Editing a minibinder against a Motiliproteus DUF3135 protein

The target is a DUF3135 domain-containing protein from Motiliproteus.

Target sequence: MDISQKMSPRQQATLSTLIRRFNQERLPRIQAMQVRVHQGELLGEIELQYLERVIRDLRRNQAKALGNPRFEALLSKVVALYVDVTDKALENERAFRQR

Starting binder: MSKEEEIIKLQKEIIEEAEKKNLEKAVEKIEELVKLAKEHINYKKEDIDKIEELAAKTLSLVKEVFKDNKDAEDLFSMAAQLKRRFDAYGLVAN

Modelled complex:
Amino acid sequence: MDISQKMSPRQQATLSTLIRRFNQERLPRIQAMQVRVHQGELLGEIELQYLERVIRDLRRNQAKALGNPRFEALLSKVVALYVDVTDKALENERAFRQR
Amino acid sequence: MSKEEEIIKLQKEIIEEAEKKNLEKAVEKIEELVKLAKEHINYKKEDIDKIEELAAKTLSLVKEVFKDNKDAEDLFSMAAQLKRRFDAYGLVAN
């Protein structure tokens, strides 16, 4: 692998900090949303906007991560949660409207 | 036909039904797309860009065509969800 595709130690530390803060601050909120929608709750506009902002922020950082395995694992985990949460929320919303 | 090709074809069919103002058929086809998108989560990068483009077009179009139709709320919800889902799948596409 050539040097142009590897992260410097400074870049790795910055990415590690980003991943750590994401896991501490954002991931628990998304996981809480997951629990709530599987209990039948609807998501409001604020929650949907938050989820969209999370995905957008991860996309912006993806190029900087240069294929880092920890970042790629984070992306996969967040996408799976995002899809599950929004899929269940759609089901709940449609069921609610059929009442 | 690949799963990506099936999705693109169905997206184009939904757009066509919306252009014809056929709410019932647009709903039937977008329900099929929601199921297909749930079953297929591994996308080729060359295809996902087109799929995201068509999802954005679909959402914009159905909201414009059916904006005053109260029976279209499920169509709006499914179009918005598909756009969100495909945007997320684009993040991890191969």

All structures and binding effects described here are computed predictions, not experimental findings.

The first step edits binder Glu52 to Asp, Glu73 to Asp and Ala88 to Ser. On the target, the glutamates meet Arg59 and Arg97, and the alanine touches Val79 and Tyr82. These edits may render the binder far less potent than the starting design. No reliable binding pose emerges; serine may suit that nonpolar patch poorly.

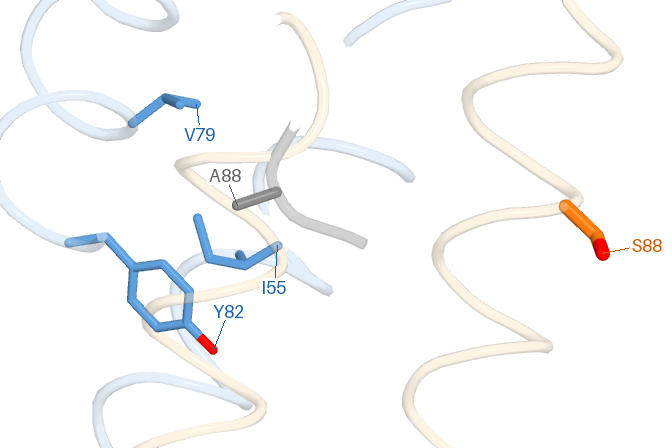
Ala88 to Ser, overlaid on the earlier pose by target Val79 and Tyr82 (old side chain gray, new orange, target blue). These views use one predicted model apiece and draw its polar contacts as dashes; the description keeps to bonds found in a majority of the models.

With the starting design still the current lead, Met78 goes to Trp, Arg85 to Lys and Tyr89 to Trp. The originals touch target Leu90 and Arg94, Val83 and Asp87, and Val79 and Val83, respectively. With these edits included, the binder is expected to underperform the lead badly. Its placement is uncertain, perhaps because two tryptophans crowd the interface.

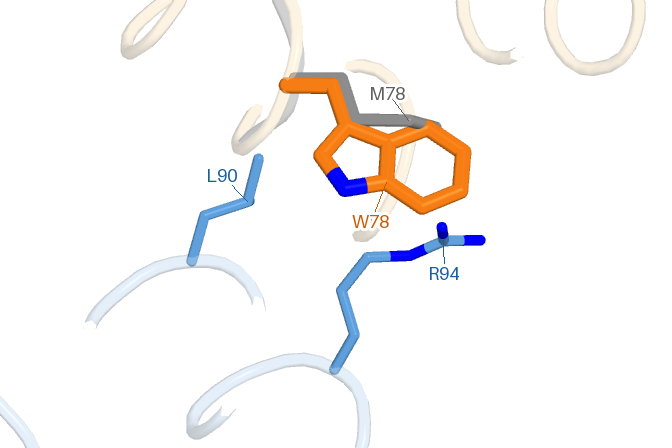
Met78 to Trp, overlaid by target Leu90 and Arg94.

Next come Glu52 to Asp, Glu73 to Tyr and Arg84 to Phe. The arginine lies against target Leu48 and Tyr82 and pairs with target Glu52. The predicted outcome is a large loss of binding. Binder Asp52 keeps the bridge to target Arg59, but Phe84 offers only packing, so lost charge pairing may contribute.

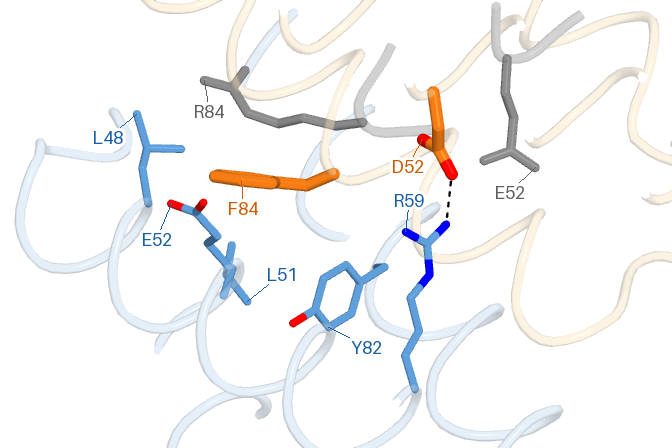
Arg84 to Phe and Glu52 to Asp, with target Leu48, Glu52 and Arg59.

Step four edits Gln81 to Met, Arg84 to Gln and Val92 to Leu. Gln81 touches target Thr86 and Leu90, and Val92 touches target Leu75 and Val79. The model suggests this likely makes a tighter binder, and it becomes the current lead. Met81 additionally reaches target Leu43, Leu48 and Ala89, Gln84 hydrogen-bonds to the backbone of target Leu48, and Leu92 keeps valine's partners. Broader nonpolar packing may outweigh the lost salt bridges.

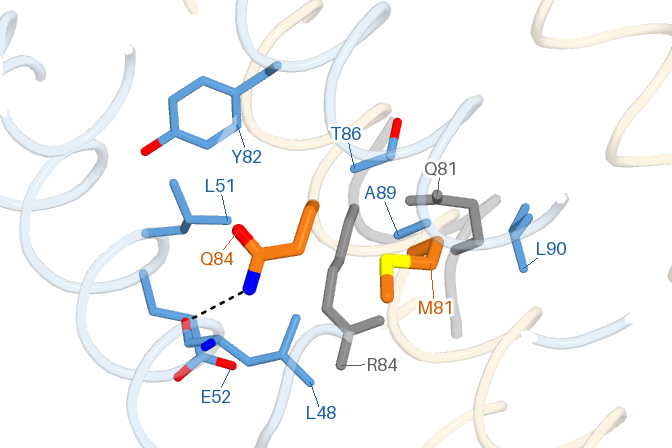
Gln81 to Met and Arg84 to Gln, with target Leu48, Thr86 and Leu90.

Lys38 to Arg, Glu73 to Met and Tyr89 to Glu replace residues touching target Asp87, Arg97, and Val79 and Val83, respectively. In silico, this should lower affinity sharply. No dependable pose is found, and placing a charge against two valines is a plausible cause.

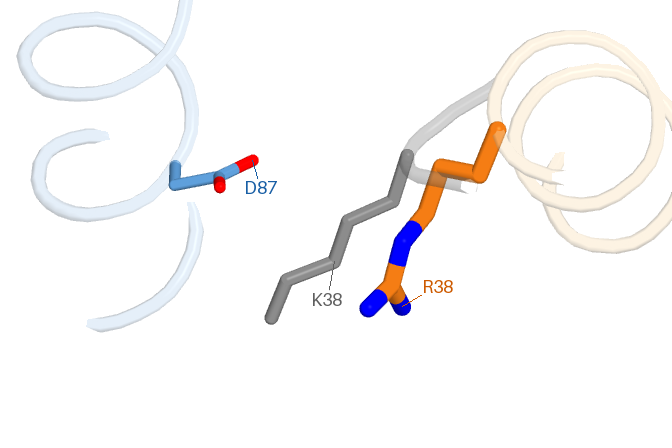
Lys38 to Arg, overlaid by target Asp87.

Met81 to Glu, Arg85 to Thr and Leu92 to His alter two contacts with target leucines and the salt bridge to target Asp87. The set is predicted to be highly detrimental relative to the lead. The complex is unresolved, possibly because both greasy packing and charge pairing suffer.

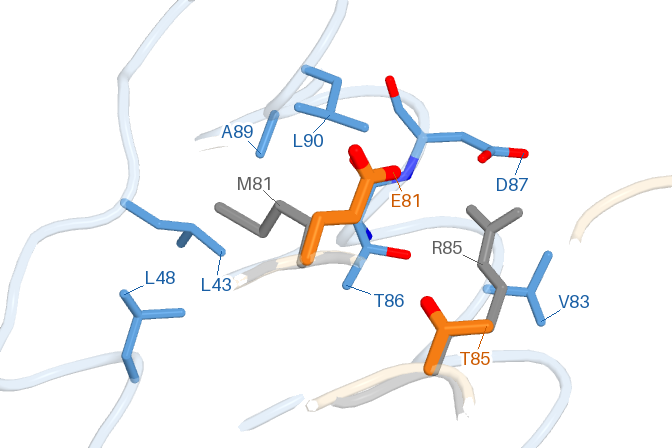
Met81 to Glu and Arg85 to Thr, overlaid by target Thr86, Asp87 and Leu90.

Step seven edits Ser77 to Ala, Met78 to Val and Met81 to Lys. The serine hydrogen-bonds to target Glu93, and both methionines touch target Leu90. This may render the binder far less potent than the lead in the model, which cannot place it reliably. Alanine lacks the hydroxyl, and valine may be too short.

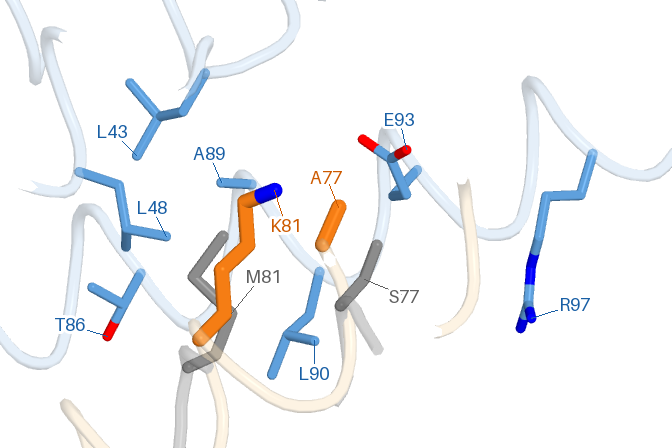
Met81 to Lys and Ser77 to Ala, with target Leu90 and Glu93.

Glu73 to Gln, Gln84 to His and Asp87 to Glu change binder residues that meet target Arg97, Leu48 and Leu51, and Ile55 and Arg59, respectively. With these included, the binder is expected to track the lead closely, so the lead stays. Gln73 still touches target Arg97, and His84 rests on target Glu52. Glu87 keeps the backbone hydrogen bond with target Arg59, which probably depends little on the side chain.

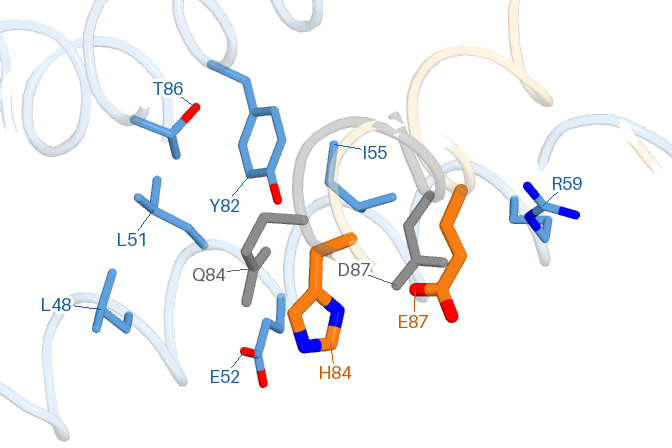
Gln84 to His and Asp87 to Glu, with target Leu48, Glu52 and Arg59.

Next, binder Glu52 goes to Arg, Asp87 to Trp and Ala88 to Pro. Both acids contact target Arg59, and the alanine touches target Tyr82. The computed outcome is a large loss of binding, without a trustworthy pose. Proline may disrupt the binder's fourth helix, while arginine would face a like charge.

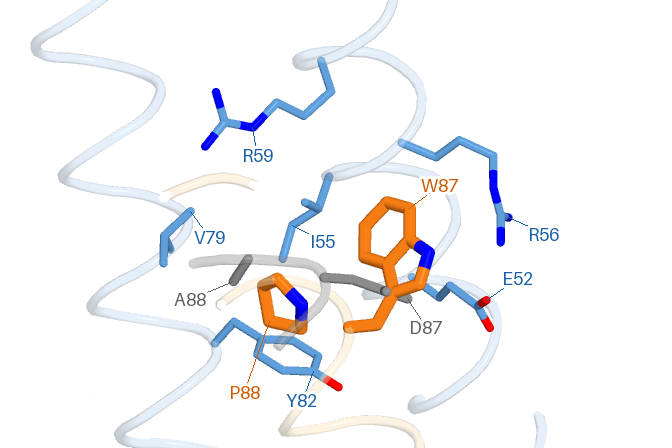
Ala88 to Pro and Asp87 to Trp, with target Ile55, Arg59 and Tyr82.

Step ten combines Glu52 to Arg with Tyr89 to Ser and Leu92 to Thr. The latter two positions cover target Leu75, Val79 and Val83. By prediction, this likely makes a much looser binder than the lead. No clear arrangement appears; small polar side chains may leave that hydrophobic strip uncovered.

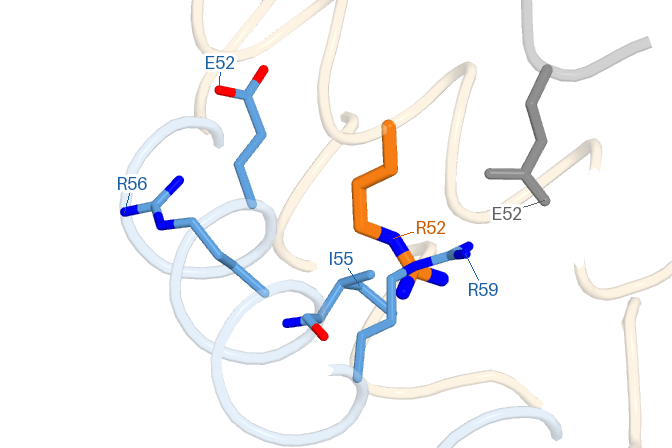
Glu52 to Arg, overlaid by target Arg56 and Arg59.

Glu52 to Gln, Met78 to Phe and Asn94 to Tyr change the partners of target Arg59 and Leu90, plus a loop residue with no lasting contact. In silico, this should lower affinity. Phe78 touches target Leu90 and Arg94, and Tyr94 reaches target Arg59 and Gln62, but Gln52 only grazes that Arg59. The added contacts apparently cannot repay a lost salt bridge and binder Asp87's lost backbone hydrogen bond.

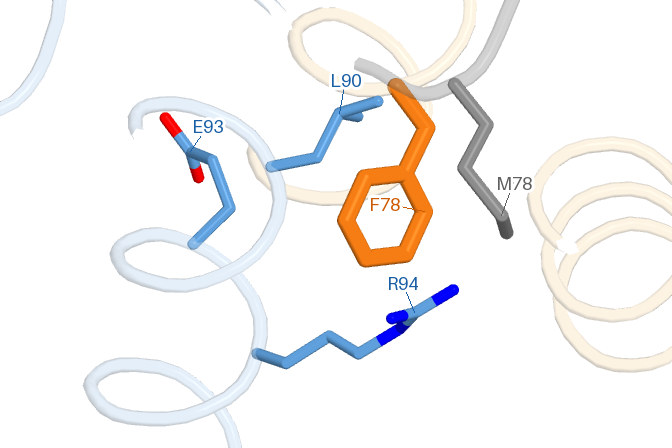
Met78 to Phe, with target Leu90 and Arg94.

Step twelve edits Glu52 to Arg, Leu91 to Pro and Leu92 to Met. Together, the leucines cover target Ile55, Leu58, Leu75 and Val79. The set is likely very detrimental to predicted binding. The binder shifts, Pro91 and Met92 merely brush the target, and Arg52 sits near target Arg59. Lost packing and charge repulsion probably both contribute.

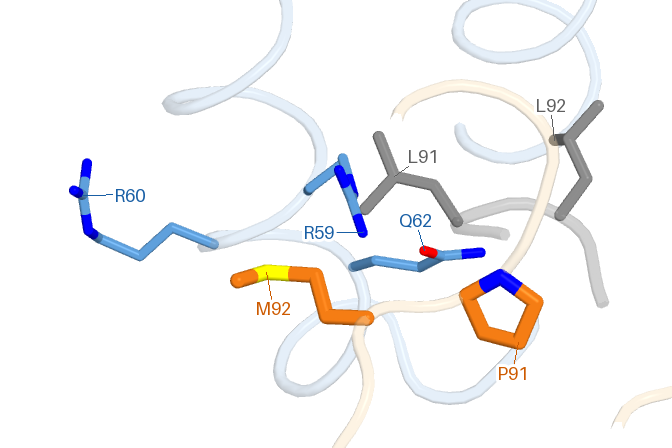
Leu91 to Pro and Leu92 to Met, overlaid in the new pose by target Arg59 and Gln62.

Glu73 to Asp, Met78 to Glu and Leu92 to Gln replace the partners of target Arg97, Leu90, and Leu75 and Val79, respectively. Modelling suggests this may render the binder far less potent than the lead. The pose is unsettled, perhaps because two nonpolar contacts turn polar.

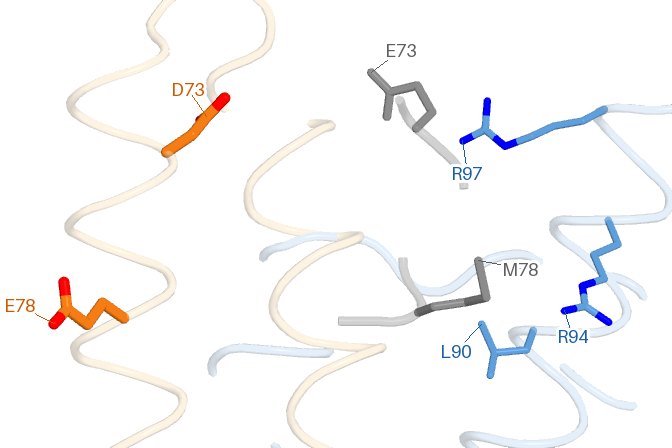
Met78 to Glu and Glu73 to Asp, overlaid by target Leu90 and Arg97.

Next come Val27 to Lys, Gln84 to Arg and Leu91 to Asp. Val27 has no stable target contact, Gln84 meets target Leu48 and Leu51, and Leu91 lies against target Ile55, Leu58 and Leu75. With these included, the binder is predicted to outbind the lead, and all three carry forward. In a shifted pose, Arg84 pairs with target Glu45 and Glu52, and Asp91 with target Arg56. These salt bridges may more than offset the leucine's lost packing.

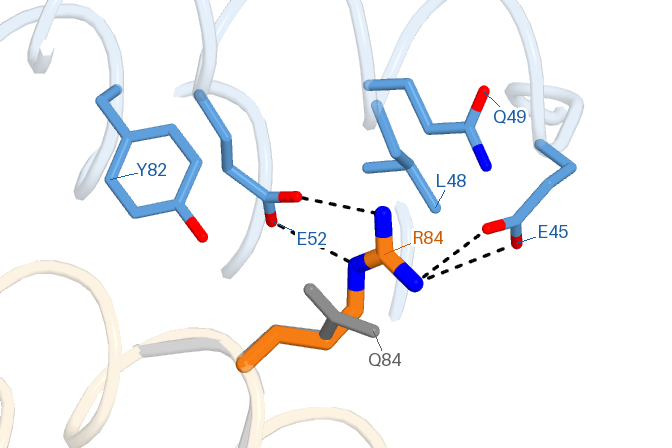
Gln84 to Arg, overlaid in the new pose by target Glu45 and Glu52.

Lys38 to Phe, Asp74 to Tyr and Leu92 to Phe follow. The lysine pairs with target Asp87, the aspartate with target Arg94 and Arg97, and the leucine touches target Ile55, Leu75 and Val79. The predicted outcome is a large loss of binding, with no convincing pose. Aromatic rings cannot form those salt bridges and may also be too bulky.

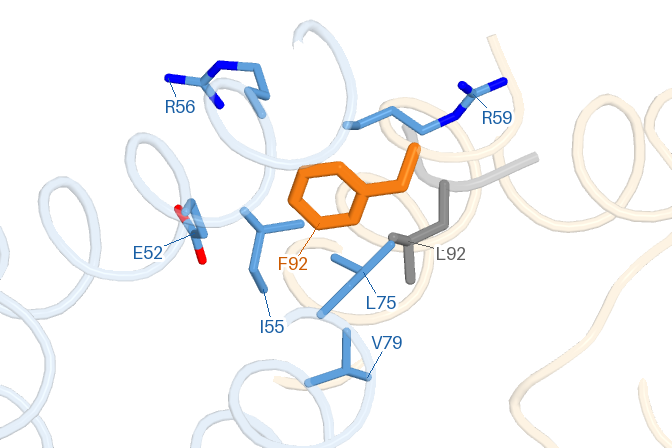
Leu92 to Phe, overlaid by target Ile55, Leu75 and Val79.

Step sixteen edits Asp74 to Thr, Arg84 to Asn and Arg85 to Leu. The originals pair with target Arg94 and Arg97, Glu45 and Glu52, and Asp87, respectively. This likely makes the modelled binder much looser than the lead. It finds no definite position, plausibly because all three complementary charges disappear.

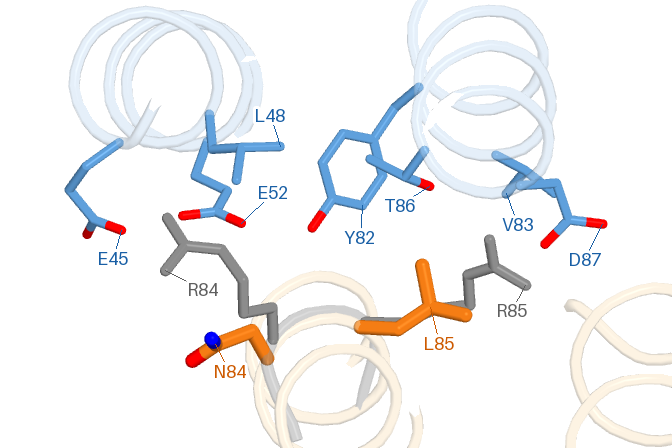
Arg84 to Asn and Arg85 to Leu, overlaid by target Glu45, Glu52 and Asp87.

Next, Phe76 goes to Ile, Met81 to His and Asp91 to Leu. Phe76 has no persistent target contact, Met81 now only skims target Thr86, Asp87 and Leu90, and Asp91 pairs with target Arg56. In silico, this should raise affinity, and the variant becomes the current lead. His81 settles against the residues methionine skimmed, Leu91 meets target Ile55, Leu58 and Arg59, and binder Glu52 regains its bridge to that arginine. Having Leu91's packing alongside Arg84 may help, though no edit is tested alone.

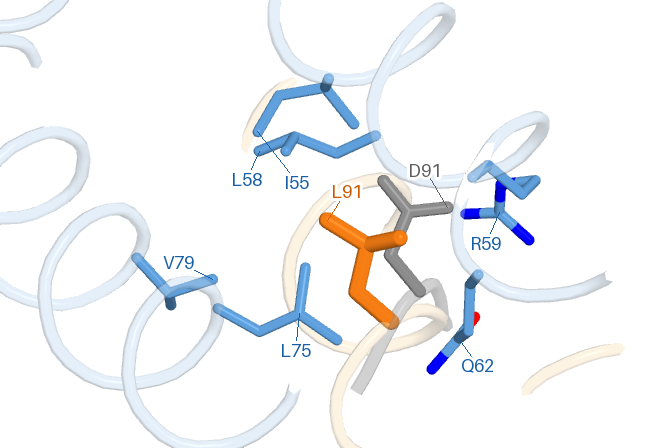
Asp91 to Leu, overlaid in the new pose by target Ile55, Leu58 and Arg59.

His81 to Tyr, Arg85 to Glu and Leu91 to Tyr alter those two packing sites and the bridge to target Asp87. The set is predicted to be strongly detrimental relative to the lead. Both tyrosines add contacts, but Glu85 puts a negative charge beside target Asp87, and that repulsion may outweigh them.

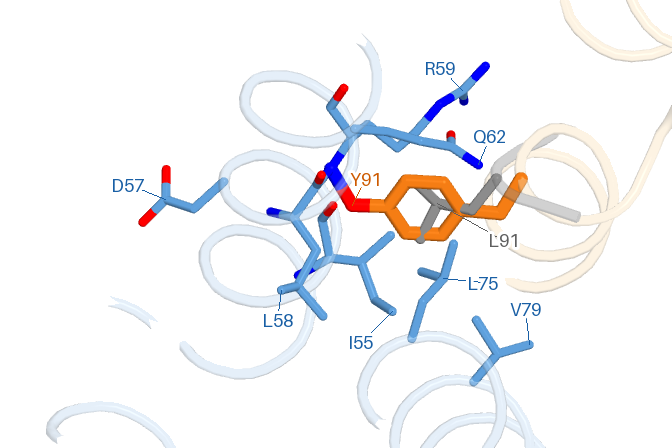
Leu91 to Tyr, with target Ile55, Leu58, Leu75 and Val79.

The best design overall comes from step seventeen and is predicted to bind far better than the start. Its net edits are Val27 to Lys, Phe76 to Ile, Gln81 to His and Val92 to Leu. Target contacts do not explain any contribution from the first two.

Final binder: MSKEEEIIKLQKEIIEEAEKKNLEKAKEKIEELVKLAKEHINYKKEDIDKIEELAAKTLSLVKEVFKDNKDAEDLISMAAHLKRRFDAYGLLAN

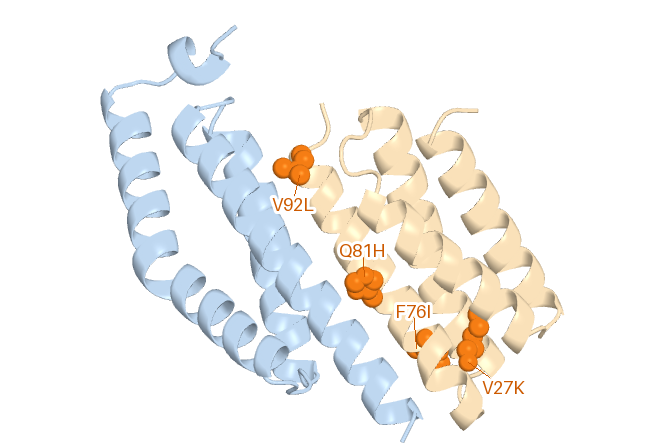
The final complex, with the target pale blue, the binder pale orange and side chains that differ from the start as orange spheres.

Against this target, the predictions favor a fourth helix that combines matched charges with moderately sized nonpolar side chains. Binder Arg84 and Arg85 pair with target Glu52 and Asp87. Acids at binder positions 73 and 74, supported by 31 and 52 on other helices, meet target Arg97, Arg94 and Arg59, while binder Ser77 hydrogen-bonds to target Glu93. For packing, the favored binder residues are Met78, histidine or methionine at 81, a small Ala88, and leucines at 91 and 92, although Asp91 is accommodated in a shifted pose.

Because edits come in groups, individual blame remains an inference. The predictions disfavor sets that replace binder Arg85, Met78 or Tyr89, place like charges together, put proline in the fourth helix, or make position 92 polar or aromatic. Extra contacts from bulky rings do not rescue the variants that give up a salt bridge to a charged target residue while adding phenylalanine or tyrosine.